The target is a bacterial CSD domain-containing protein.

Target sequence: MPPRAAGTVRWFDGSRGYGYIRSENGQEIFVHYTSIMGGGIQNLHEGDRVEFALEETVRGLQATQVVRLN

Starting nanobody, numbered sequentially along the chain: ELQLVESGGGLVQAGGSLTVSCAASGFTLSKYNAGWSRQAPGKERELVAMILTSGKTNYADTVEGRFTISRDNAKNTLYLQMNSLKPEDTAMYYCVALPPDDEGIPGEGDDYWGQGTQVTVSG

Computed backbone of the complex, before any changes:
């Protein structure tokens, strides 16, 4: 079972549906709305606390199964 | 040369319906995740509906059940049917085509935006 990480949303562009999370260990992690739990088009906002699984892709680290904690 | 052109906006009374459309030229719309963003006065632009390359549709919670996105591939045109309109739906509606996620991070390639069509819902 992959470990879950926590972090804070640095920014999220709600018009395009993506943004970045800063993990607790300082990494910048990409997030797309399709990876946010809850179905449909989900938004995040700067300062939201999130929990997520990390996925390493050819284009870098990406957050999956993202849950908003606040 | 590569364009998205919205049409169909206008003034409508609360509870009414309106269809906006978006004609794409210079590229094949079905190869993109296509959708609609809106910007209300004093608010940030928000994505409200998407139809993915697979044909799957996604909606913002604020419009689900009232709005329906569709795409006519033969006409290279995207539609948004808006029912049960509320004054809060008043906004400039922009058509957007985004690179699909399986080819990269959104925003690395060219995304295409229309200039918008105004929808005004009066109570």
């Amino acid at each position: 079972m992959p470990p879950r990480a926590a972090g804070t949303v640095r920014w999220f562009d709600g018009s395009r549906g993506y943004g970045y999370i800063r993990s607790e260990n300082g990494q910048e992690i990409f997030v797309h709305y399709t990876s946010i739990m809850g179905g449909g088009i989900q938004n995040l906002h700067e300062g939201d606390r999130v929990e997520f699984a990390l996925e390493e892709t050819v284009r870098g680290l990406q957050a999956t199964q993202v849950v908003r904690l606040n | 040369e590569l364009q998205l052109v919205e049409s169909g906006g206008g003034l409508v009374q609360a509870g009414g319906s309106l269809t906006v459309s978006c004609a794409a030229s210079g590229f094949t719309l079905s190869k993109y995740n296509a959708g609609w963003s809106r910007q209300a006065p004093g608010k940030e632009r928000e994505l409200v509906a998407m139809i993915l390359t697979s044909g799957k549709t996604n909606y913002a919670d604020t419009v689900e059940g009232r709005f329906t996105i569709s795409r006519d591939n033969a006409k290279n045109t995207l539609y948004l049917q808006m029912n049960s309109l509320k004054p809060e739906d008043t906004a400039m509606y922009y058509c957007v085509a985004l690179p699909p996620d399986d080819e990269g991070i959104p925003g690395e390639g060219d995304d295409y935006w229309g200039q918008g069509t105004q929808v005004t819902v009066s109570g």

Nothing here has been assayed: all structures and effects on binding are a model's predictions.

## Mutant 1

Q: What happens when the binder changes asparagine 58 to arginine in CDR2 and aspartate 101 to glutamate in CDR3?

A: The mutant ranks about the same as its parent, the starting design, which is kept. Arg58 trades a hydrogen bond with target Tyr33 for one with the backbone of Gly40. Glu101 touches target His32 and Thr34 but loses the aspartate's hydrogen bond to His32, so gains and losses may cancel.

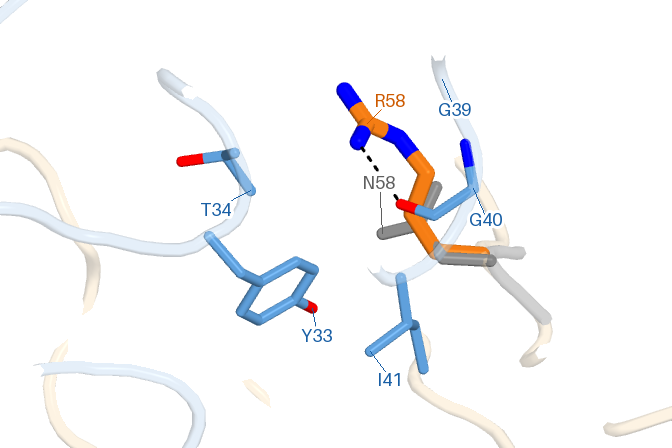
Asparagine 58 to arginine near target Tyr33 and Gly40, with the old side chain gray, the new one orange and target residues blue. In every panel, a dashed line is a polar contact in that particular model; the description keeps to bonds found in a majority of the models.

## Mutant 2

Q: How does asparagine 58 to glutamate fare?

A: It is predicted to be harmless, and the parent stays. Glu58 keeps the hydrogen bond to target Tyr33 and gives up contact with Ile41. This spot seems to tolerate a negative charge.

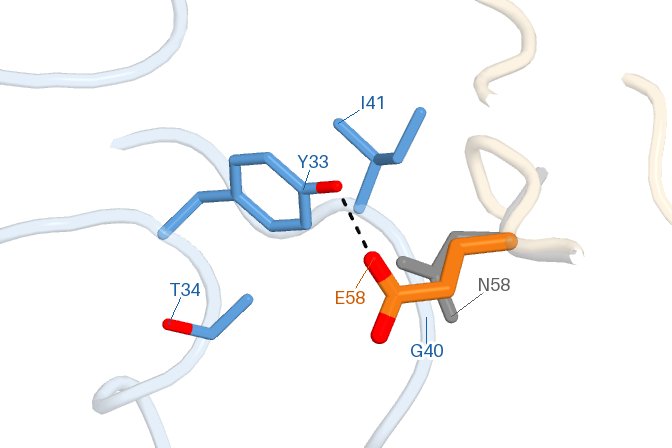
Asparagine 58 to glutamate beside target Tyr33, Gly40 and Ile41.

## Mutant 3

Q: In CDR3, what comes of leucine 98 to histidine with glutamate 103 to aspartate?

A: The ranking hardly moves, and neither is adopted. His98 lies against target Arg16, as leucine does, and adds a hydrogen bond to its backbone. Neither acid at binder position 103 contacts the target steadily. New loop contacts with target Thr57, Arg59 and Gln62 bring no evident benefit.

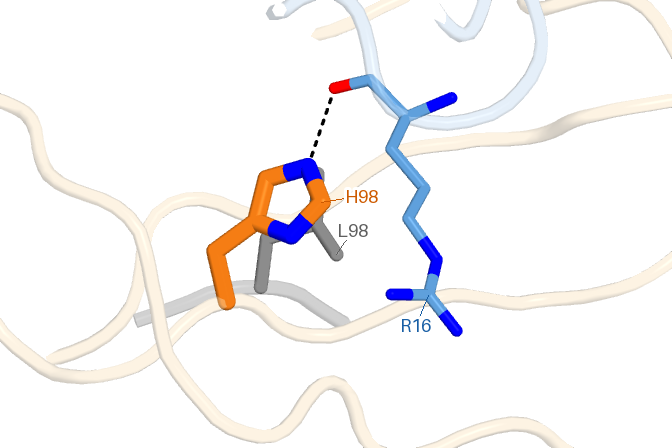
Leucine 98 to histidine next to target Arg16.

## Mutant 4

Q: And leucine 98 to glutamine with glutamate 103 to tryptophan?

A: Again the result is level, leaving the parent in place. Trp103 reaches target Phe30 and His32. Gln98 hydrogen-bonds to the backbone of target Arg16, but packing against that arginine disappears at binder positions 98 and 113, perhaps offsetting the new aromatic contacts.

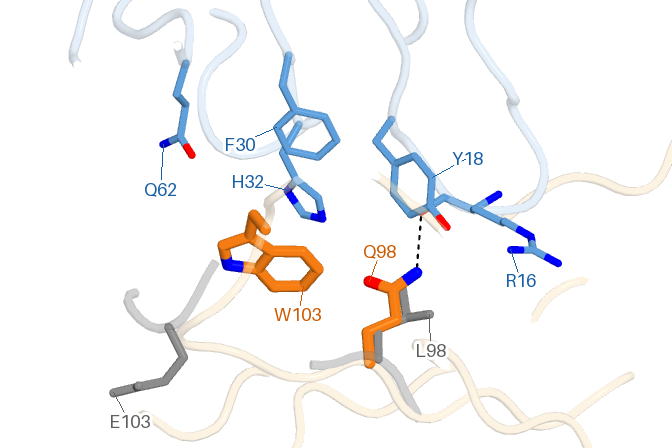
Leucine 98 to glutamine and glutamate 103 to tryptophan near target Arg16, Phe30 and His32, with the parent overlaid on the new pose.

## Mutant 5

Q: What does leucine 98 to tryptophan do on its own?

A: It gives a poorer predicted binder and is set aside. The model cannot place this mutant reliably, so there are no new contacts to read. The bulky indole may not fit where leucine meets target Arg16.

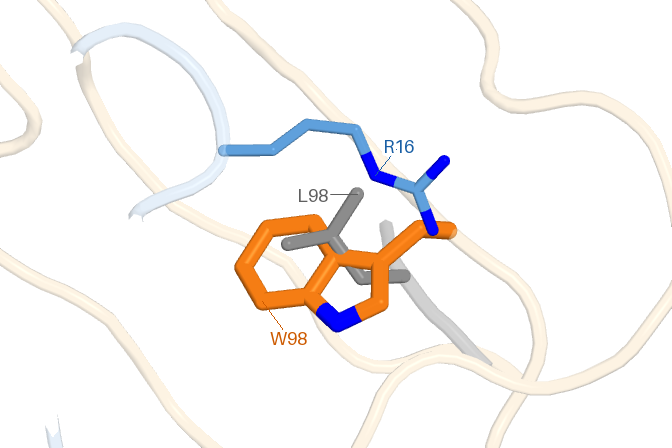
Leucine 98 to tryptophan beside target Arg16.

## Mutant 6

Q: How about methionine 50 to phenylalanine in CDR2, plus aspartate 111 to tryptophan in CDR3?

A: The pair ranks worse and is dropped. In the parent, Met50 rests on target Tyr33 and Ile41, while Asp111 forms a salt bridge with target Arg16. The mutant's pose is uncertain; lost charge pairing or added bulk could be responsible.

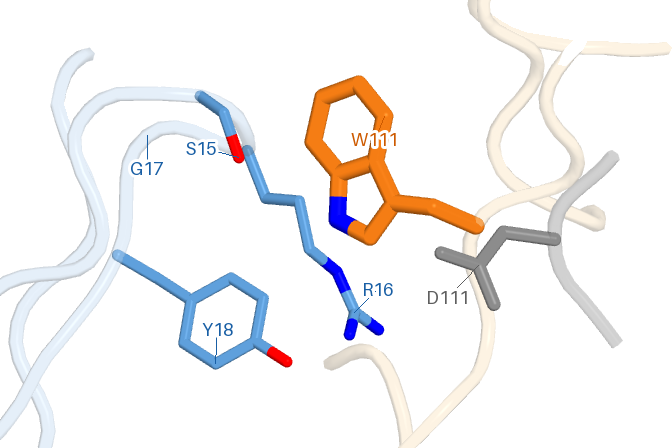
Aspartate 111 to tryptophan near target Arg16 and Tyr18, with the mutant overlaid on the parent's pose.

## Mutant 7

Q: What follows from tyrosine 59 to threonine in CDR2 and aspartate 101 to isoleucine in CDR3?

A: A large predicted gain follows, and this mutant becomes the parent. Thr59 preserves the backbone-to-backbone hydrogen bond with target Ile41. Ile101 loses the hydrogen bond to target His32 but still sits against it. Covering that ring with a hydrophobic group may cost less than stripping water from a charge, though neither substitution can be credited alone.

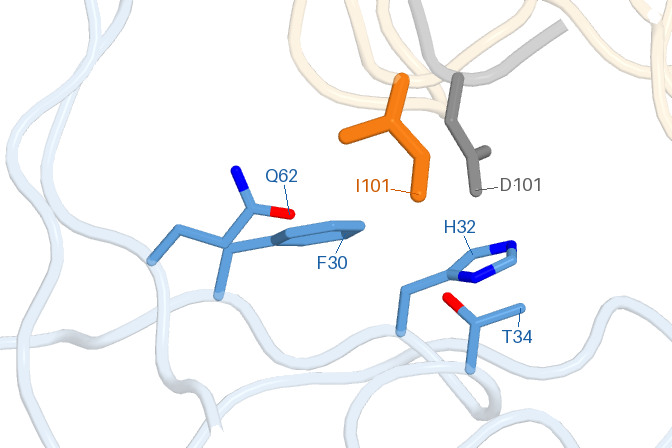
Aspartate 101 to isoleucine near target Phe30 and His32.

## Mutant 8

Q: Within CDR3, what is the effect of proline 106 to methionine with aspartate 111 to tryptophan?

A: The mutant ranks far worse and is discarded. It removes both the proline lying on target Tyr18 and Phe30 and the charge paired with target Arg16. No dependable pose emerges to show which matters more.

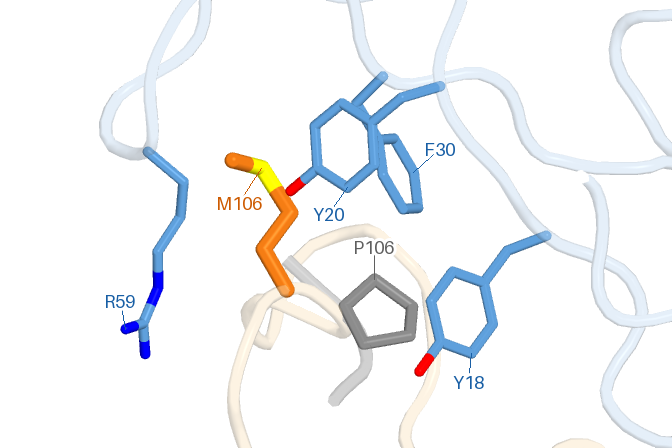
Proline 106 to methionine among target Tyr18, Tyr20, Phe30 and Arg59.

## Mutant 9

Q: What if threonine 59 to tyrosine, a reversion, accompanies leucine 98 to isoleucine?

A: The modelled interface deteriorates, so Thr59 and Leu98 stay. The backbone bond to target Ile41 survives, and Ile98 touches target Tyr18 as well as Arg16. The contacts do not explain the loss, and either substitution could cause it.

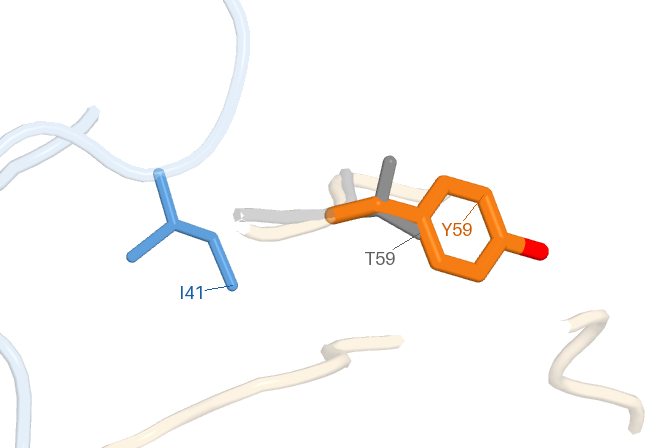
Threonine 59 to tyrosine next to target Ile41.

## Mutant 10

Q: How does CDR2 respond to asparagine 58 to tryptophan?

A: The predicted loss is large, and the parent stands. Asn58 fits against target Tyr33, Gly40 and Ile41, whereas the mutant has no trustworthy pose. Since arginine and glutamate are tolerated, the broad, rigid ring is a likelier problem than length.

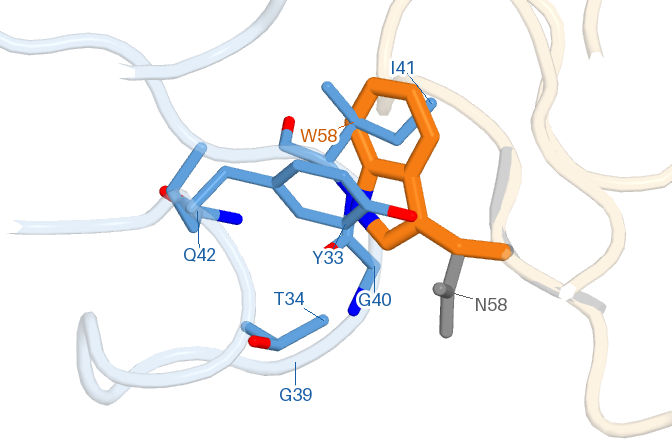
Asparagine 58 to tryptophan near target Tyr33, Gly40 and Ile41, with the mutant overlaid on the parent's pose.

## Mutant 11

Q: How does CDR3 respond to glycine 104 to leucine?

A: The modelled interface improves, and Leu104 is carried forward. Glycine only grazes target Arg59; leucine lies against target Tyr18 and Phe30, and its backbone takes over a hydrogen bond to Arg59 from binder Glu103. Covering the two aromatic rings with a nonpolar side chain plausibly explains the gain.

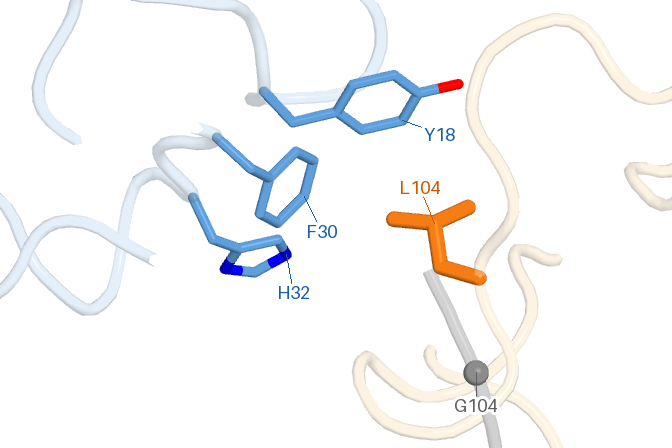
Glycine 104 to leucine near target Tyr18 and Phe30, with the parent overlaid on the new pose.

## Mutant 12

Q: What results from methionine 50 to isoleucine together with leucine 98 to aspartate?

A: The combination is predicted to be very harmful and is not kept. The parent's Met50 touches target Tyr33, and its Leu98 touches target Arg16, but the mutant cannot be placed with confidence. Branching at 50 or a short, charged group at 98 might spoil that packing.

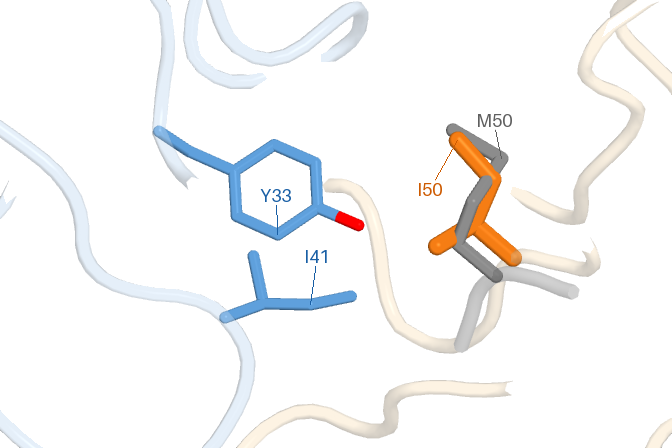
Methionine 50 to isoleucine beside target Tyr33 and Ile41.

## Mutant 13

Q: Where do leucine 104 to glutamine and proline 106 to methionine leave the design?

A: It ranks about level with the parent, which is retained. Gln104 still covers target Tyr18 and Phe30, though the backbone bond to Arg59 goes. Met106 leaves the aromatic patch for target Arg59, which also gains a salt bridge from binder Asp102. The loop appears to have more than one workable arrangement.

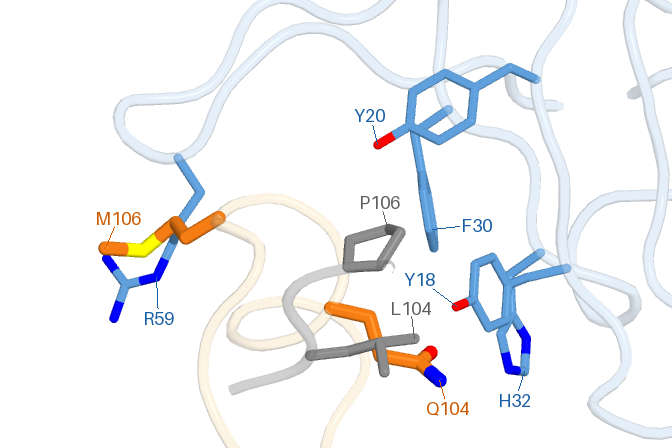
Leucine 104 to glutamine and proline 106 to methionine near target Tyr18, Phe30 and Arg59.

## Mutant 14

Q: What about the neighbouring substitutions asparagine 58 to leucine and threonine 59 to serine?

A: They make a poorer predicted binder and are left behind. Leu58 keeps the packing but cannot hydrogen-bond to target Tyr33, while Ser59 holds the backbone bond to target Ile41. Farther off, the framework loses contacts from Ser37 to target Ser15 and from Trp113 to target Arg16. Any of these losses may contribute.

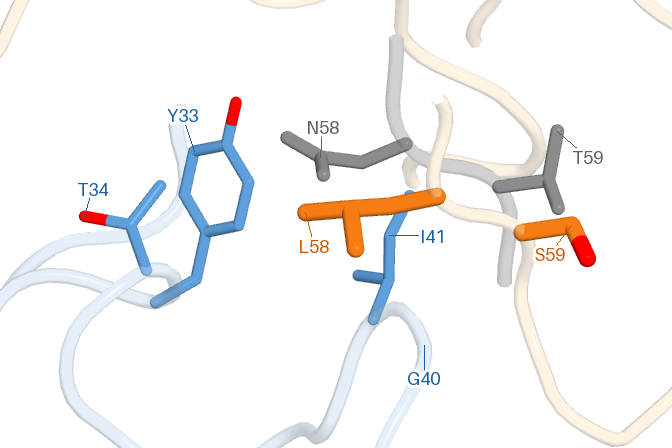
Asparagine 58 to leucine and threonine 59 to serine near target Tyr33 and Ile41.

## Mutant 15

Q: What happens with methionine 50 to glutamate and proline 106 to glycine?

A: The mutant ranks far better and is the new parent. Glu50 keeps methionine's contact with target Tyr33 and adds a hydrogen bond to it. Gly106 gives up proline's contacts with target Tyr18, Tyr20 and Phe30, and merely brushes Arg59. Meanwhile, binder Ile105 settles onto target Phe30 and Arg59, and binder Asp102 forms a salt bridge with that arginine. The new hydrogen bond, a more flexible loop or both may account for the gain.

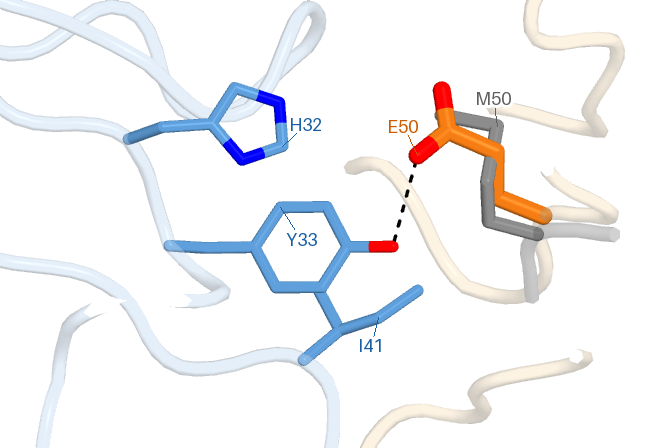
Methionine 50 to glutamate beside target His32, Tyr33 and Ile41.

## Mutant 16

Q: How do glutamate 108 to glutamine and aspartate 111 to tryptophan, both in CDR3, perform?

A: The modelled interface deteriorates sharply, so both acids stay. Gln108 makes a hydrogen bond to target Arg59 in place of a salt bridge, and Trp111 leans on target Arg16 without pairing its charge. Binder Asp102 also loses its bridge to Arg59. Together, these charge pairs seem important.

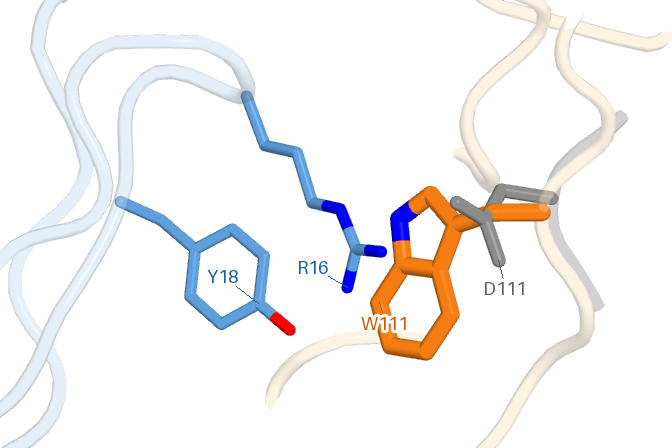
Aspartate 111 to tryptophan beside target Arg16 and Tyr18.

## Mutant 17

Q: What does asparagine 58 to methionine bring?

A: It is predicted to be harmless but is not adopted. Met58 loses the hydrogen bond to target Tyr33, keeps touching Tyr33 and Ile41, and adds Gly40. That bond therefore looks dispensable, at least in a parent carrying Glu50.

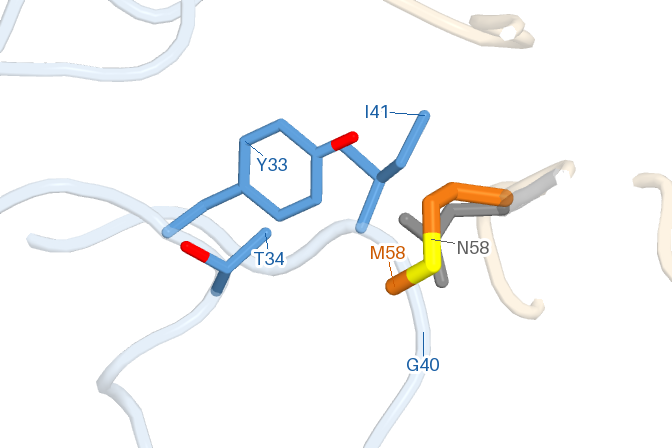
Asparagine 58 to methionine near target Tyr33, Gly40 and Ile41.

## Mutant 18

Q: How does aspartate 102 to tyrosine fare in CDR3?

A: The ranking is essentially unchanged, and the parent remains. Tyr102 rests against target Arg59 instead of forming a salt bridge. Packing may compensate, or binder Glu108 may supply enough opposing charge.

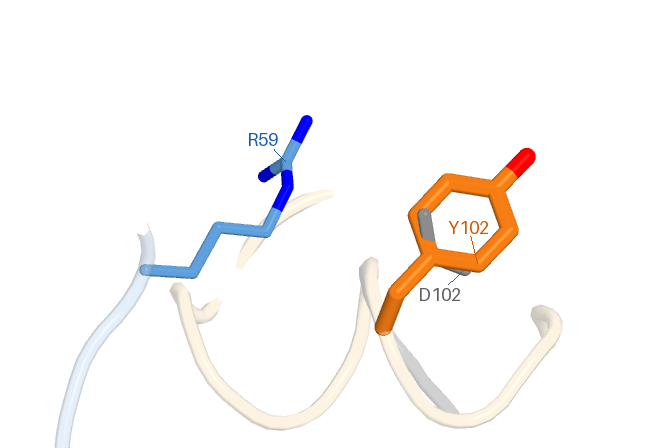
Aspartate 102 to tyrosine next to target Arg59.

## Mutant 19

Q: And aspartate 111 to leucine?

A: This is a predicted loss, and Asp111 is kept. Leucine touches target Arg16 but cannot form the salt bridge, and a new backbone bond between binder Arg45 and target Ser15 does not make up for it. As a lone substitution, it is the clearest sign that the charge at 111 matters.

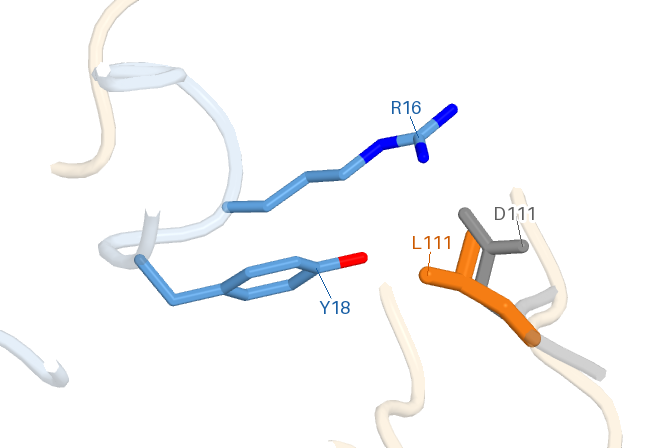
Aspartate 111 to leucine beside target Arg16 and Tyr18.

## What this target wants

The best design is mutant 15, a far better predicted binder than the start, with a confidently modelled interface. It carries Glu50, Thr59, Ile101, Leu104 and Gly106.

Final sequence: ELQLVESGGGLVQAGGSLTVSCAASGFTLSKYNAGWSRQAPGKERELVAEILTSGKTNTADTVEGRFTISRDNAKNTLYLQMNSLKPEDTAMYYCVALPPIDELIGGEGDDYWGQGTQVTVSG

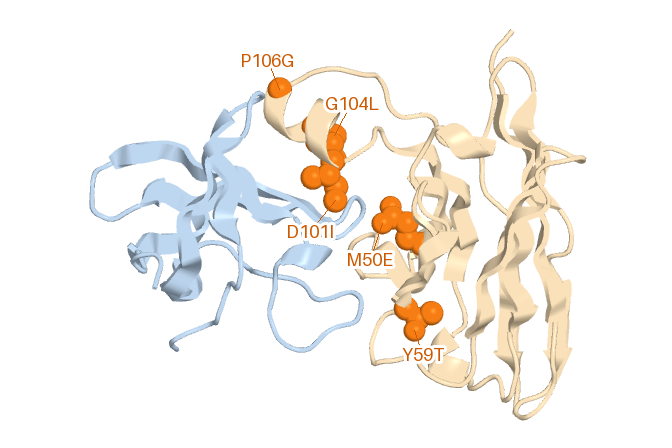
The whole final complex, with the target pale blue, the binder pale orange and side chains that differ from the start as orange spheres.

The predictions favor acids facing the target's arginines: binder Asp111 for Arg16, and binder Glu108 and Asp102 for Arg59. Every mutant lacking Asp111 ranks worse, whereas Asp102 can give way to tyrosine.

On the target's aromatic patch, they favor nonpolar cover from CDR3: Leu104 on Tyr18 and Phe30, Ile105 on Phe30, and Ile101 on His32. Only Leu104 is shown to help by itself. Ile101 shares its gain with Thr59, and the flexible Gly106 shares its gain with Glu50, a hydrogen-bond partner for target Tyr33.

Binder position 59 holds target Ile41 through its backbone, while position 58 accepts several polar or flexible side chains. Leu98 suits target Arg16, and the untested framework residues Ser37, Arg45, Leu47 and Trp113 hold the target's loop from Gly14 to Arg16.

The predictions disfavor tryptophan at binder positions 58 and 98, the pairing of Ile50 with Asp98, and trading the charge at 111 for hydrophobic bulk.